# Designing a minibinder against a DUF1540 domain

The target is a DUF1540 domain-containing protein from Actinomycetaceae.

Target sequence: MDTTQMPRVLDCSVESCSYNKTKSCGAAAITVGYAQTCTTFIPLSIKGGLDTVTSVVGACQKADCLHNSALECTADHIRVGATTADCLSFQTADV

Starting binder sequence: MKVNIYIHEDKDGNLWIYVFGYDEKEKRPYKDVFLFKKRKSGLRLIELIKKLFKKNYPDVEIVIEYLN

Co-folded model of the target and the binder:
Amino acid sequence: MDTTQMPRVLDCSVESCSYNKTKSCGAAAITVGYAQTCTTFIPLSIKGGLDTVTSVVGACQKADCLHNSALECTADHIRVGATTADCLSFQTADV
Amino acid sequence: MKVNIYIHEDKDGNLWIYVFGYDEKEKRPYKDVFLFKKRKSGLRLIELIKKLFKKNYPDVEIVIEYLN
Repeated sequence: MDTTQMPRVLDCSVESCSYNKTKSCGAAAITVGYAQTCTTFIPLSIKGGLDTVTSVVGACQKADCLHNSALECTADHIRVGATTADCLSFQTADV
Repeated sequence: MKVNIYIHEDKDGNLWIYVFGYDEKEKRPYKDVFLFKKRKSGLRLIELIKKLFKKNYPDVEIVIEYLN
């Protein structure tokens, strides 16, 4: 499978997101925006997404993250935090 | 369930991928947008998405449309 380079989203603490099912993300993949937050987040009153999936980071717009290479994430995995839907693996690239 | 995947290359050469789906029986929406600088990475994501939707909805109709 050619998707083995995309990091897994191990869990997501944003339980208000329509894709969140008991801290597991039901999106096939997520986008991390330039504020290092998940922009796939949808706060609808109904739950959606896929039932049998472990989400991956498909794209990342936070270009100054150590793990970012050409808008793709190279980390082993990420977790999404509750406060701002923030990527907890974000590290500022060493300048 | 029907899933529409729209693909758009912007003027800077970045690949935008829009995924829309709706399960009318369960009233479950699906919506996402991805931005890639590498076309090959975007195409790999599309194949992942197709595989996962087929696994979750074996009778899914997946329609792929290039917008430009």

All structures and binding outcomes here are computed predictions, not measurements.

## 1. Pro29→Glu/Phe34→Thr

Is Pro29→Glu/Phe34→Thr, in the binder's third strand, likely to hurt the interaction? Yes, predicted binding is weaker than for the parent, the best design so far, which here is the starting sequence. Neither has a reliable modelled placement on the target, so contacts cannot explain the loss.

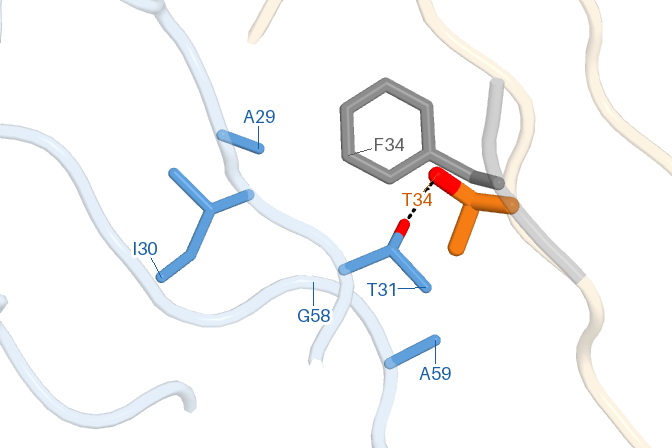
Phe34→Thr near target Ala29, Ile30, Thr31, Gly58 and Ala59, with the old side chain gray, the new one orange and the target's residues blue. In every panel, a dashed line is a polar contact in that particular model; the text counts only contacts that most of the models share.

## 2. Leu45→Pro

Does the Leu45→Pro design bind more tightly or more loosely than the parent? More loosely, the prediction says. There is still no dependable complex to inspect, but position 45 lies in the binder's helix, which proline may disrupt because it lacks a backbone NH.

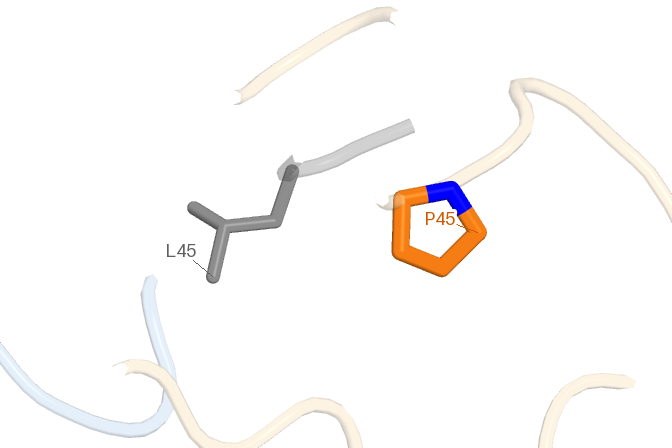
Leu45→Pro, with the old binder laid onto the new pose and no target residue close enough to draw.

## 3. Ser41→Asn

Does Ser41→Asn favor or disfavor binding? It is predicted to disfavor it. This helix position gets a larger polar side chain, but with both placements uncertain, the reason is unclear. The starting sequence remains the parent.

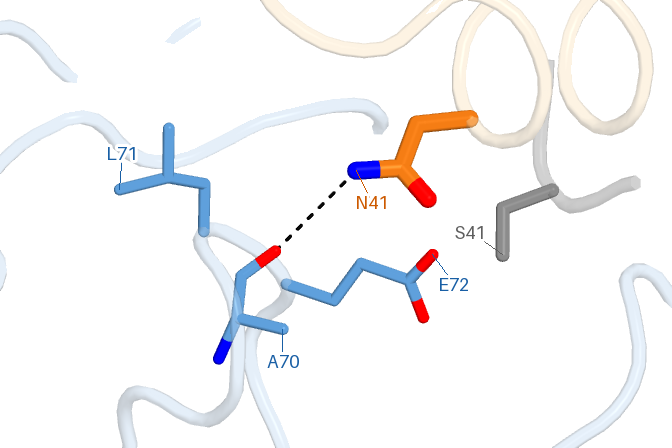
Ser41→Asn near target Ala70, Leu71 and Glu72.

## 4. Asp32→Glu

Does Asp32→Glu make the binder stickier? Yes, it is predicted to be stickier, and the binder now settles into a credible position. Glu32, in the third strand, rests against target Ala28 and hydrogen-bonds to the backbone of target Ala28 and Ala29. The charge is unchanged, so the extra methylene probably supplies reach that aspartate lacks. This design becomes the parent.

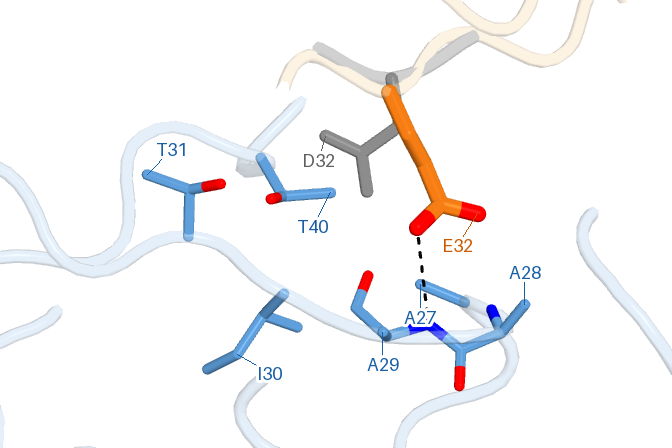
Asp32→Glu beside target Ala27, Ala28, Ala29 and Thr40.

## 5. Leu35→Tyr/Lys37→Glu

Is Leu35→Tyr/Lys37→Glu likely to hurt the interaction? Yes, it likely does, and the pair is dropped. In the parent, the binder's strand residue Leu35 touches target Leu71, while its loop residue Lys37 lies against target Ala70 and Leu71. The mutant has no clear placement. Either added bulk or reversed charge could upset this small nonpolar patch.

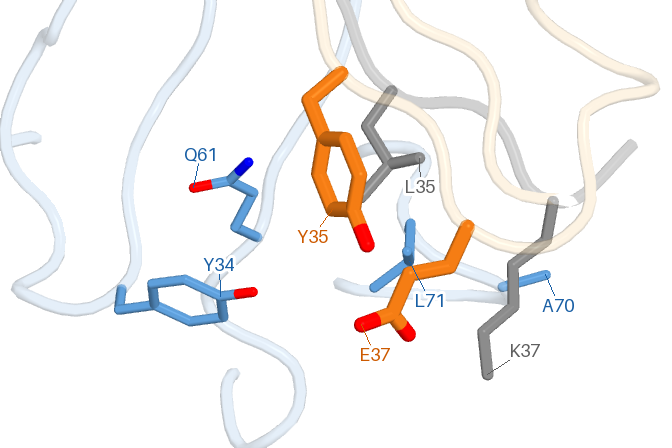
Leu35→Tyr/Lys37→Glu near target Gln61, Ala70 and Leu71.

## 6. Leu48→Met/Tyr57→Arg

Does Leu48→Met/Tyr57→Arg bind more tightly or more loosely than the parent? Much more loosely, according to the prediction. The parent's helix residue Leu48 only grazes target Val56, while Tyr57, in the following loop, covers target Leu50. After the mutations, the binding position becomes uncertain. Replacing a ring with a charge beside a leucine is a plausible cause, though the two changes are not separated.

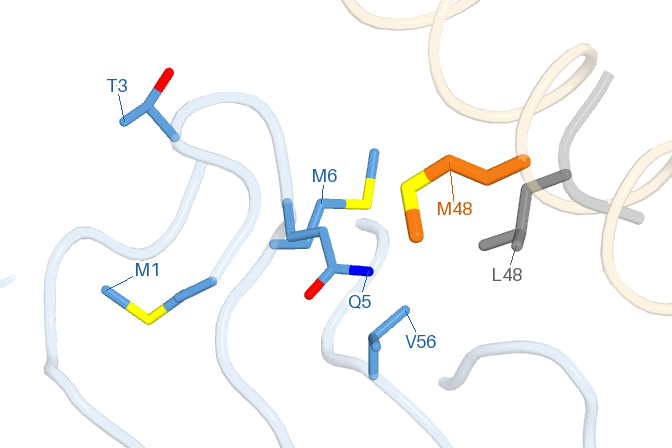
Leu48→Met near target Met1, Thr3, Met6 and Val56.

## 7. Tyr30→Asn

Does Tyr30→Asn favor or disfavor binding? It strongly disfavors predicted binding. From the third strand, the parent's Tyr30 contacts target Tyr19, Ala27, Gly49 and Leu50 and hydrogen-bonds to the backbone of target Ala28. With asparagine, no convincing complex forms. A small amide probably cannot replace the ring's broad surface, so the parent stays.

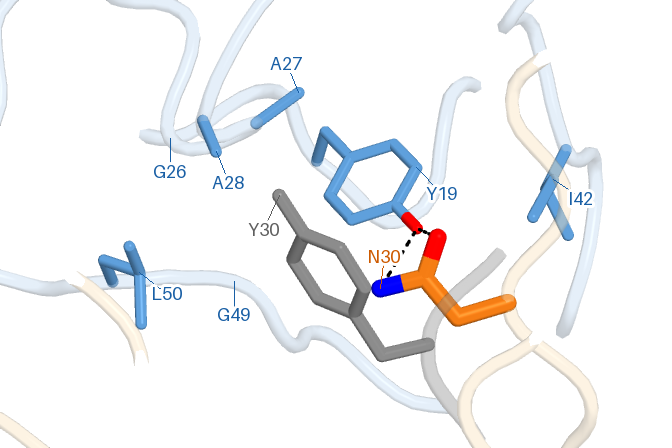
Tyr30→Asn among target Tyr19, Ala27, Ala28, Gly49 and Leu50.

## 8. Lys38→Leu

Does Lys38→Leu make the binder stickier? Yes, predicted binding improves. In the binder's loop, lysine only brushes target Ala70 and Glu72, whereas leucine sits against Ala70, a natural nonpolar partner. Binder Glu32 also gains contact with target Thr40 but loses its hydrogen bond to target Ala29, and binder Phe34 leaves target Ala59. The new hydrophobic contact may outweigh those losses. Leu38 is carried forward.

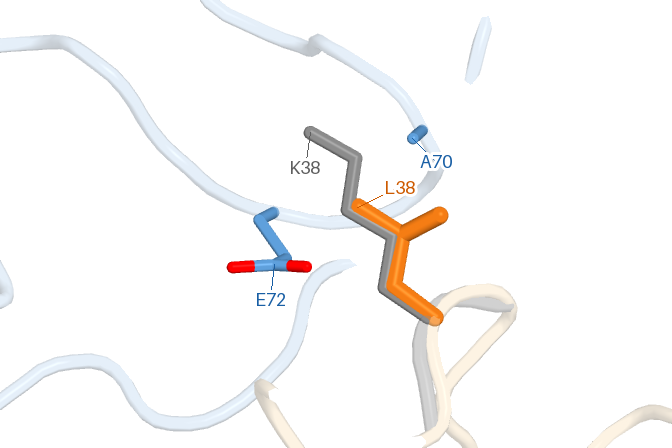
Lys38→Leu beside target Ala70 and Glu72.

## 9. Val33→His/Phe36→Lys

Is Val33→His/Phe36→Lys likely to hurt the interaction? No, it should actually help. Both positions are in the third strand. His33 keeps valine's backbone hydrogen bond to target Thr31, adds contact with target Thr31 and Thr39, and hydrogen-bonds to Thr39. Where Phe36 simply lay against target Gly58 and Glu72, Lys36 hydrogen-bonds to the Gly58 backbone and forms a salt bridge with Glu72.

The two contacts lost in design 8 return, and binder Leu45 reaches target Gly58, though binder Glu32 leaves target Thr40. Both mutations plausibly suit their polar neighbors, and they enter the parent together.

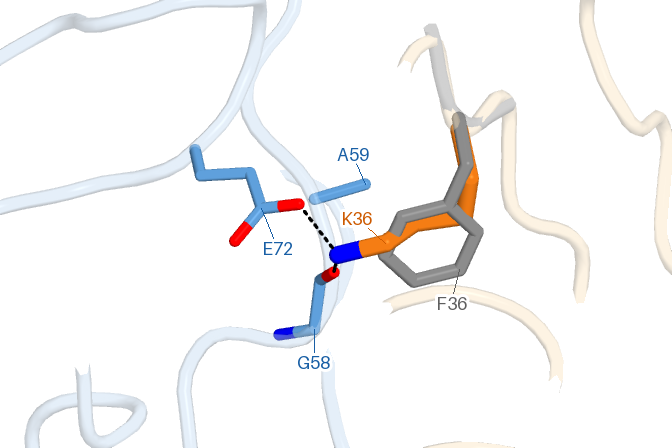
Phe36→Lys beside target Gly58, Ala59 and Glu72.

## 10. Leu52→Ala

Does Leu52→Ala bind more tightly or more loosely than the parent? Neither; predicted binding is about the same. The helix residue Leu52 rests on target Ala28 and Val53, which alanine only skims. Other binder residues may compensate, as Tyr30 gains contact with target Leu50, Leu48 with target Ala28, and Lys55 with target Thr52. The parent keeps leucine.

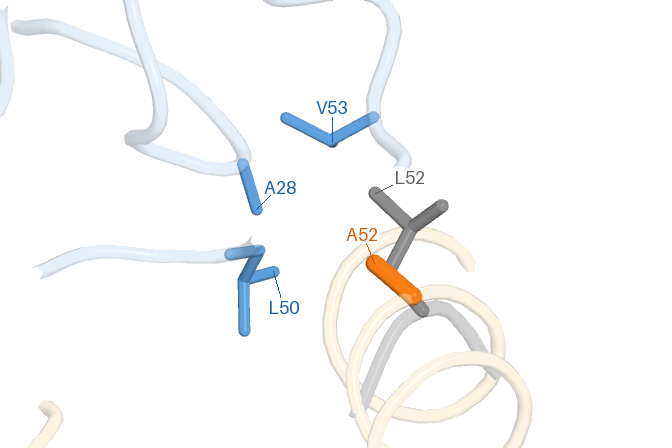
Leu52→Ala near target Ala28, Leu50 and Val53.

## 11. Tyr30→Leu/Arg44→Ile

Does Tyr30→Leu/Arg44→Ile favor or disfavor binding? It is expected to disfavor it heavily. The parent's Tyr30 touches target Tyr19 and Gly49 and bonds to the target's Ala28 backbone, while its helix residue Arg44 meets target Asp2. The mutant cannot be placed reliably. Alongside design 7, this suggests that binder position 30 needs a ring, although losing arginine near an aspartate may contribute.

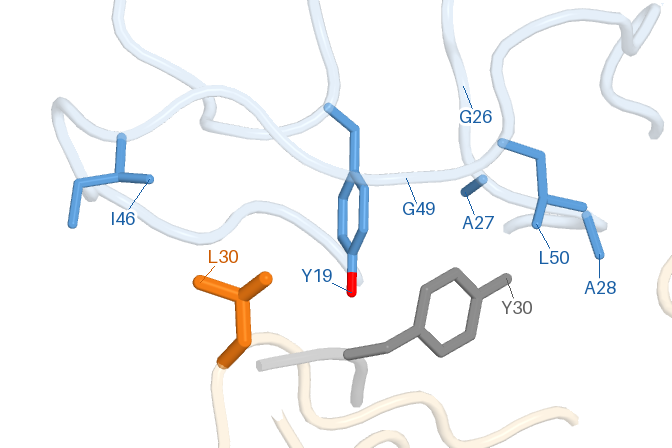
Tyr30→Leu, with the variant laid onto the earlier design's pose, near target Tyr19, Ala28, Gly49 and Leu50.

## 12. Phe34→Leu

Does Phe34→Leu make the binder stickier? No, it is predicted to be far less sticky. The parent's Phe34 spans two stretches of the target, Ala29–Ile30 and Gly58–Ala59, and leucine reaches only the first. Along the same strand, binder Arg28, Pro29 and His33 lose contacts with target Ile46, Leu44 and Thr31, respectively. An aromatic ring seems necessary to bridge this site, so the parent is unchanged.

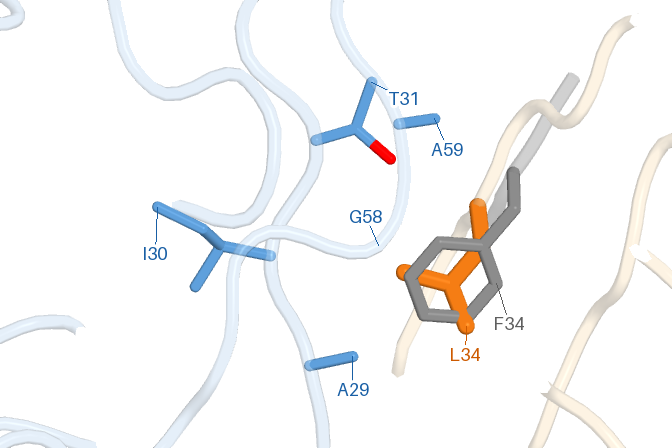
Phe34→Leu among target Ala29, Ile30, Gly58 and Ala59.

## 13. Pro29→Phe/Tyr30→Phe/Phe34→Tyr

Is Pro29→Phe/Tyr30→Phe/Phe34→Tyr likely to hurt the interaction? No, it is predicted to help. Binder Pro29 touches only target Leu44, but Phe29 nestles among target Ser18, Tyr19, Ile42, Leu44, Ile46, Lys47 and Gly48. It also makes backbone-to-backbone hydrogen bonds with target Lys47 and Gly49, a pairing that proline's missing NH would limit.

Binder Phe30 gives up tyrosine's contacts with target Tyr19 and Ala28 and lies against target Gly49 and Leu50. Binder Tyr34 keeps phenylalanine's contacts and adds a hydrogen bond to the backbone of target Ala29. Binder Glu32, meanwhile, lets go of that backbone and bonds to target Tyr19. No single mutation can take the credit, and all three join the parent.

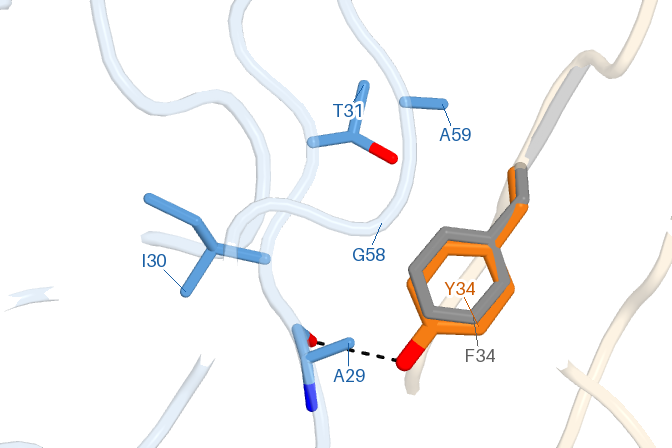
Phe34→Tyr among target Ala29, Ile30, Gly58 and Ala59.

## 14. Phe30→Tyr/His33→Val/Tyr34→Phe

Does Phe30→Tyr/His33→Val/Tyr34→Phe bind more tightly or more loosely than the parent? Far more loosely, in the prediction. Binder Tyr30 gains a hydrogen bond to the backbone of target Gly49, but Val33 loses histidine's bond to target Thr39 and Phe34 loses tyrosine's bond to target Ala29. Binder Glu32 also swings from target Tyr19 to the Ala28 backbone. Phe29 is still present, so it evidently cannot sustain the gain alone.

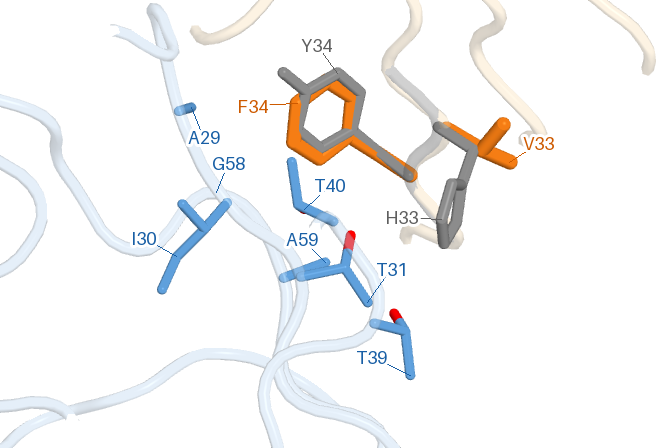
Tyr34→Phe and His33→Val near target Ala29, Thr31, Thr39 and Gly58.

## 15. Phe30→Tyr/Ser41→Thr

Does Phe30→Tyr/Ser41→Thr favor or disfavor binding? It sharply disfavors modelled binding. Locally, little looks amiss: binder Tyr30 again bonds to target Gly49, and Thr41 keeps serine's hydrogen bond to target Glu72 while adding contact with it. However, binder Glu32 again abandons target Tyr19 for Ala28, and binder Arg28 loses touch with target Gly48. The restored hydroxyl may disturb its neighbors, though threonine could share the blame.

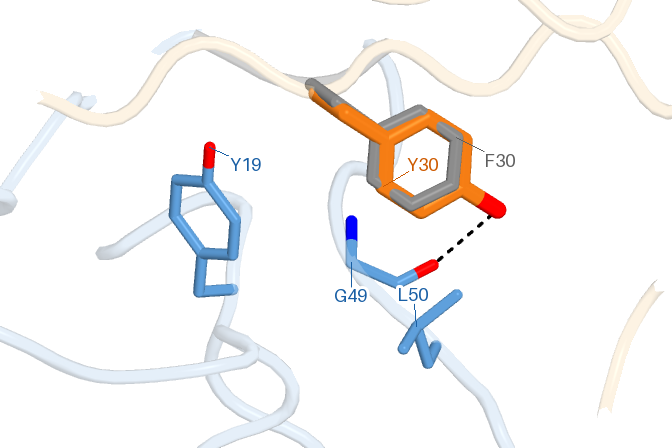
Phe30→Tyr beside target Tyr19, Gly49 and Leu50.

## 16. Lys27→Arg

Does Lys27→Arg make the binder stickier? No, it is expected to be about equally sticky. At the start of the third strand, both side chains make only glancing contact with target Ile46 and Lys47, so exchanging one positive charge for another probably matters little. The parent keeps lysine.

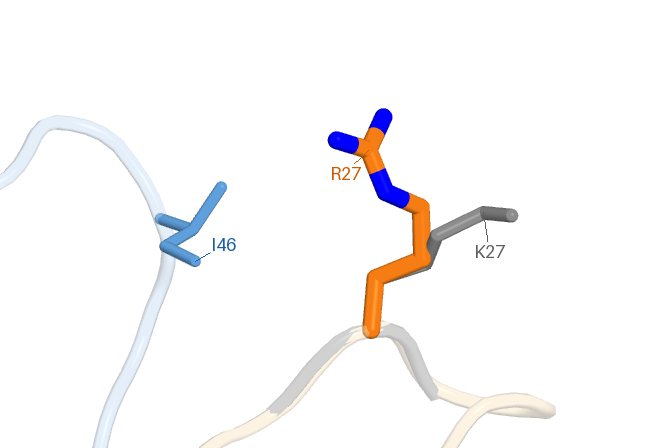
Lys27→Arg near target Ile46.

## 17. Tyr34→Phe/Lys36→Phe/Leu38→Arg

Is Tyr34→Phe/Lys36→Phe/Leu38→Arg likely to hurt the interaction? Yes, it likely does. Binder Phe34 loses the hydrogen bond to target Ala29. Phe36 lies against target Gly58, Ala59 and Glu72 without lysine's polar bonds, and Arg38 takes over the salt bridge to Glu72 at the cost of leucine's contact with target Ala70.

Relocating the salt bridge apparently does not cover these losses. Binder Glu32 also leaves target Tyr19, so that shift can occur without tyrosine at binder position 30.

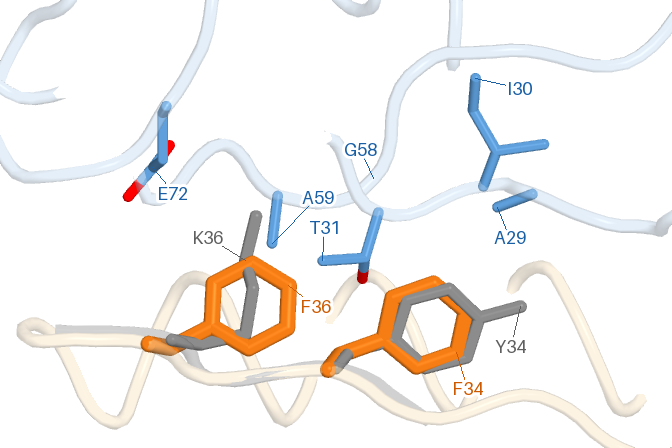
Tyr34→Phe and Lys36→Phe near target Ala29, Gly58, Ala59 and Glu72.

## 18. Glu32→Ser/Leu45→Ile/Leu48→Phe

Does Glu32→Ser/Leu45→Ile/Leu48→Phe bind more tightly or more loosely than the parent? Much more loosely, by prediction. Binder Ser32 loses glutamate's hold on target Tyr19 and only brushes target Ala27. In the helix, Ile45 keeps target Met6 but loses Gly58, while Phe48 adds target Met6 and Val56 to leucine's contact with Thr3. Binder Phe29 also loses its backbone bond to target Lys47. The shorter residue at position 32 is a likely culprit, echoing design 4, but it is not isolated here.

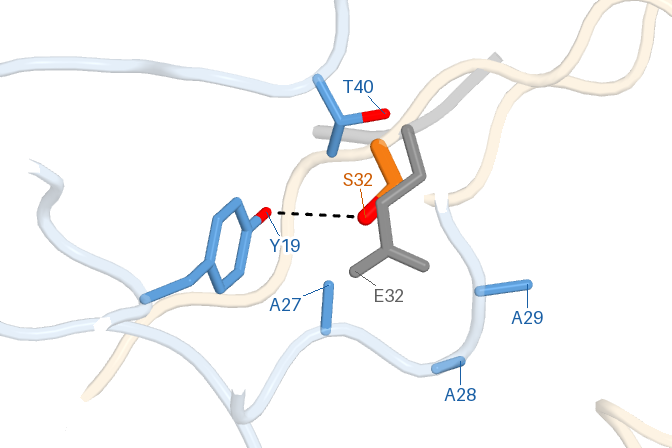
Glu32→Ser near target Tyr19, Ala27 and Ala28.

## 19. Lys55→Gln

Does Lys55→Gln favor or disfavor binding? It does neither, as far as the prediction shows. Neither side chain makes lasting contact with the target from this helix position, which probably explains the indifference. The parent stays.

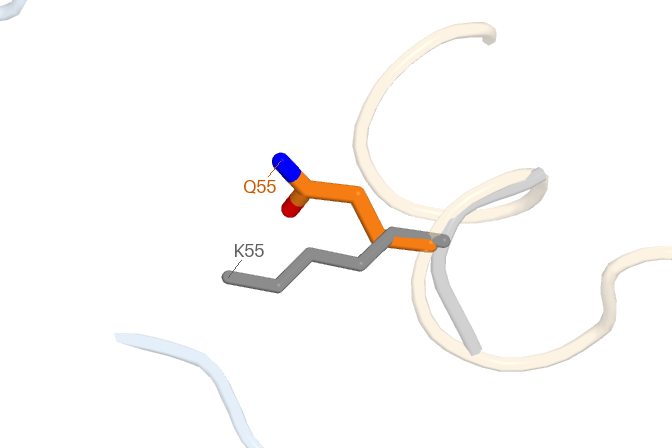
Lys55→Gln, with no target residue close enough to draw.

## What this target wants from a binder

The best design overall is design 13, which carries Pro29→Phe/Tyr30→Phe/Asp32→Glu/Val33→His/Phe34→Tyr/Phe36→Lys/Lys38→Leu. Its interface is modelled with confidence, and its predicted binding is far better than the starting binder's.

Final binder sequence: MKVNIYIHEDKDGNLWIYVFGYDEKEKRFFKEHYLKKLRKSGLRLIELIKKLFKKNYPDVEIVIEYLN

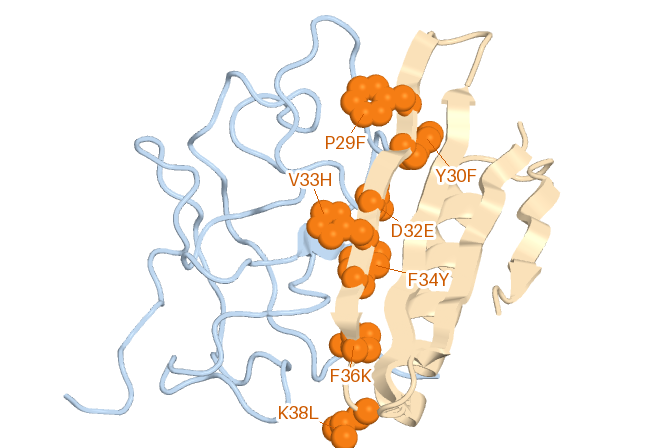
The final complex, with the target pale blue, the binder pale orange and the side chains that differ from the start as orange spheres.

The predictions favor an interface carried by the binder's third strand, with backbone hydrogen bonds from positions 29, 31 and 33 and a salt bridge from Arg28 to target Asp51. They favor three rings on that strand: Phe29 among target Tyr19, Ile42, Leu44 and Ile46; Phe30 against target Gly49 and Leu50; and Tyr34 bridging target Ala29–Ile30 and Gly58–Ala59.

The binder's polar residues do best with matching partners: a long Glu32 reaching target Tyr19, His33 at target Thr39, and Lys36 and Ser41 at target Glu72. Its Leu35 and Leu38 suit the nonpolar target patch of Ala70 and Leu71, and its Phe53 and Tyr57 help cover target Leu50. Only Glu32 and Leu38 show their gains as single mutations; the other improvements come in groups.

The predictions argue against non-aromatic residues at binder positions 30 and 34, a short side chain at 32, and proline at 45 in the helix. Once Phe29 is present, designs that restore Tyr30 or Phe34 also fare worse, though always alongside other mutations. Binder positions 27, 52 and 55 tolerate the changes tried but offer no predicted gain.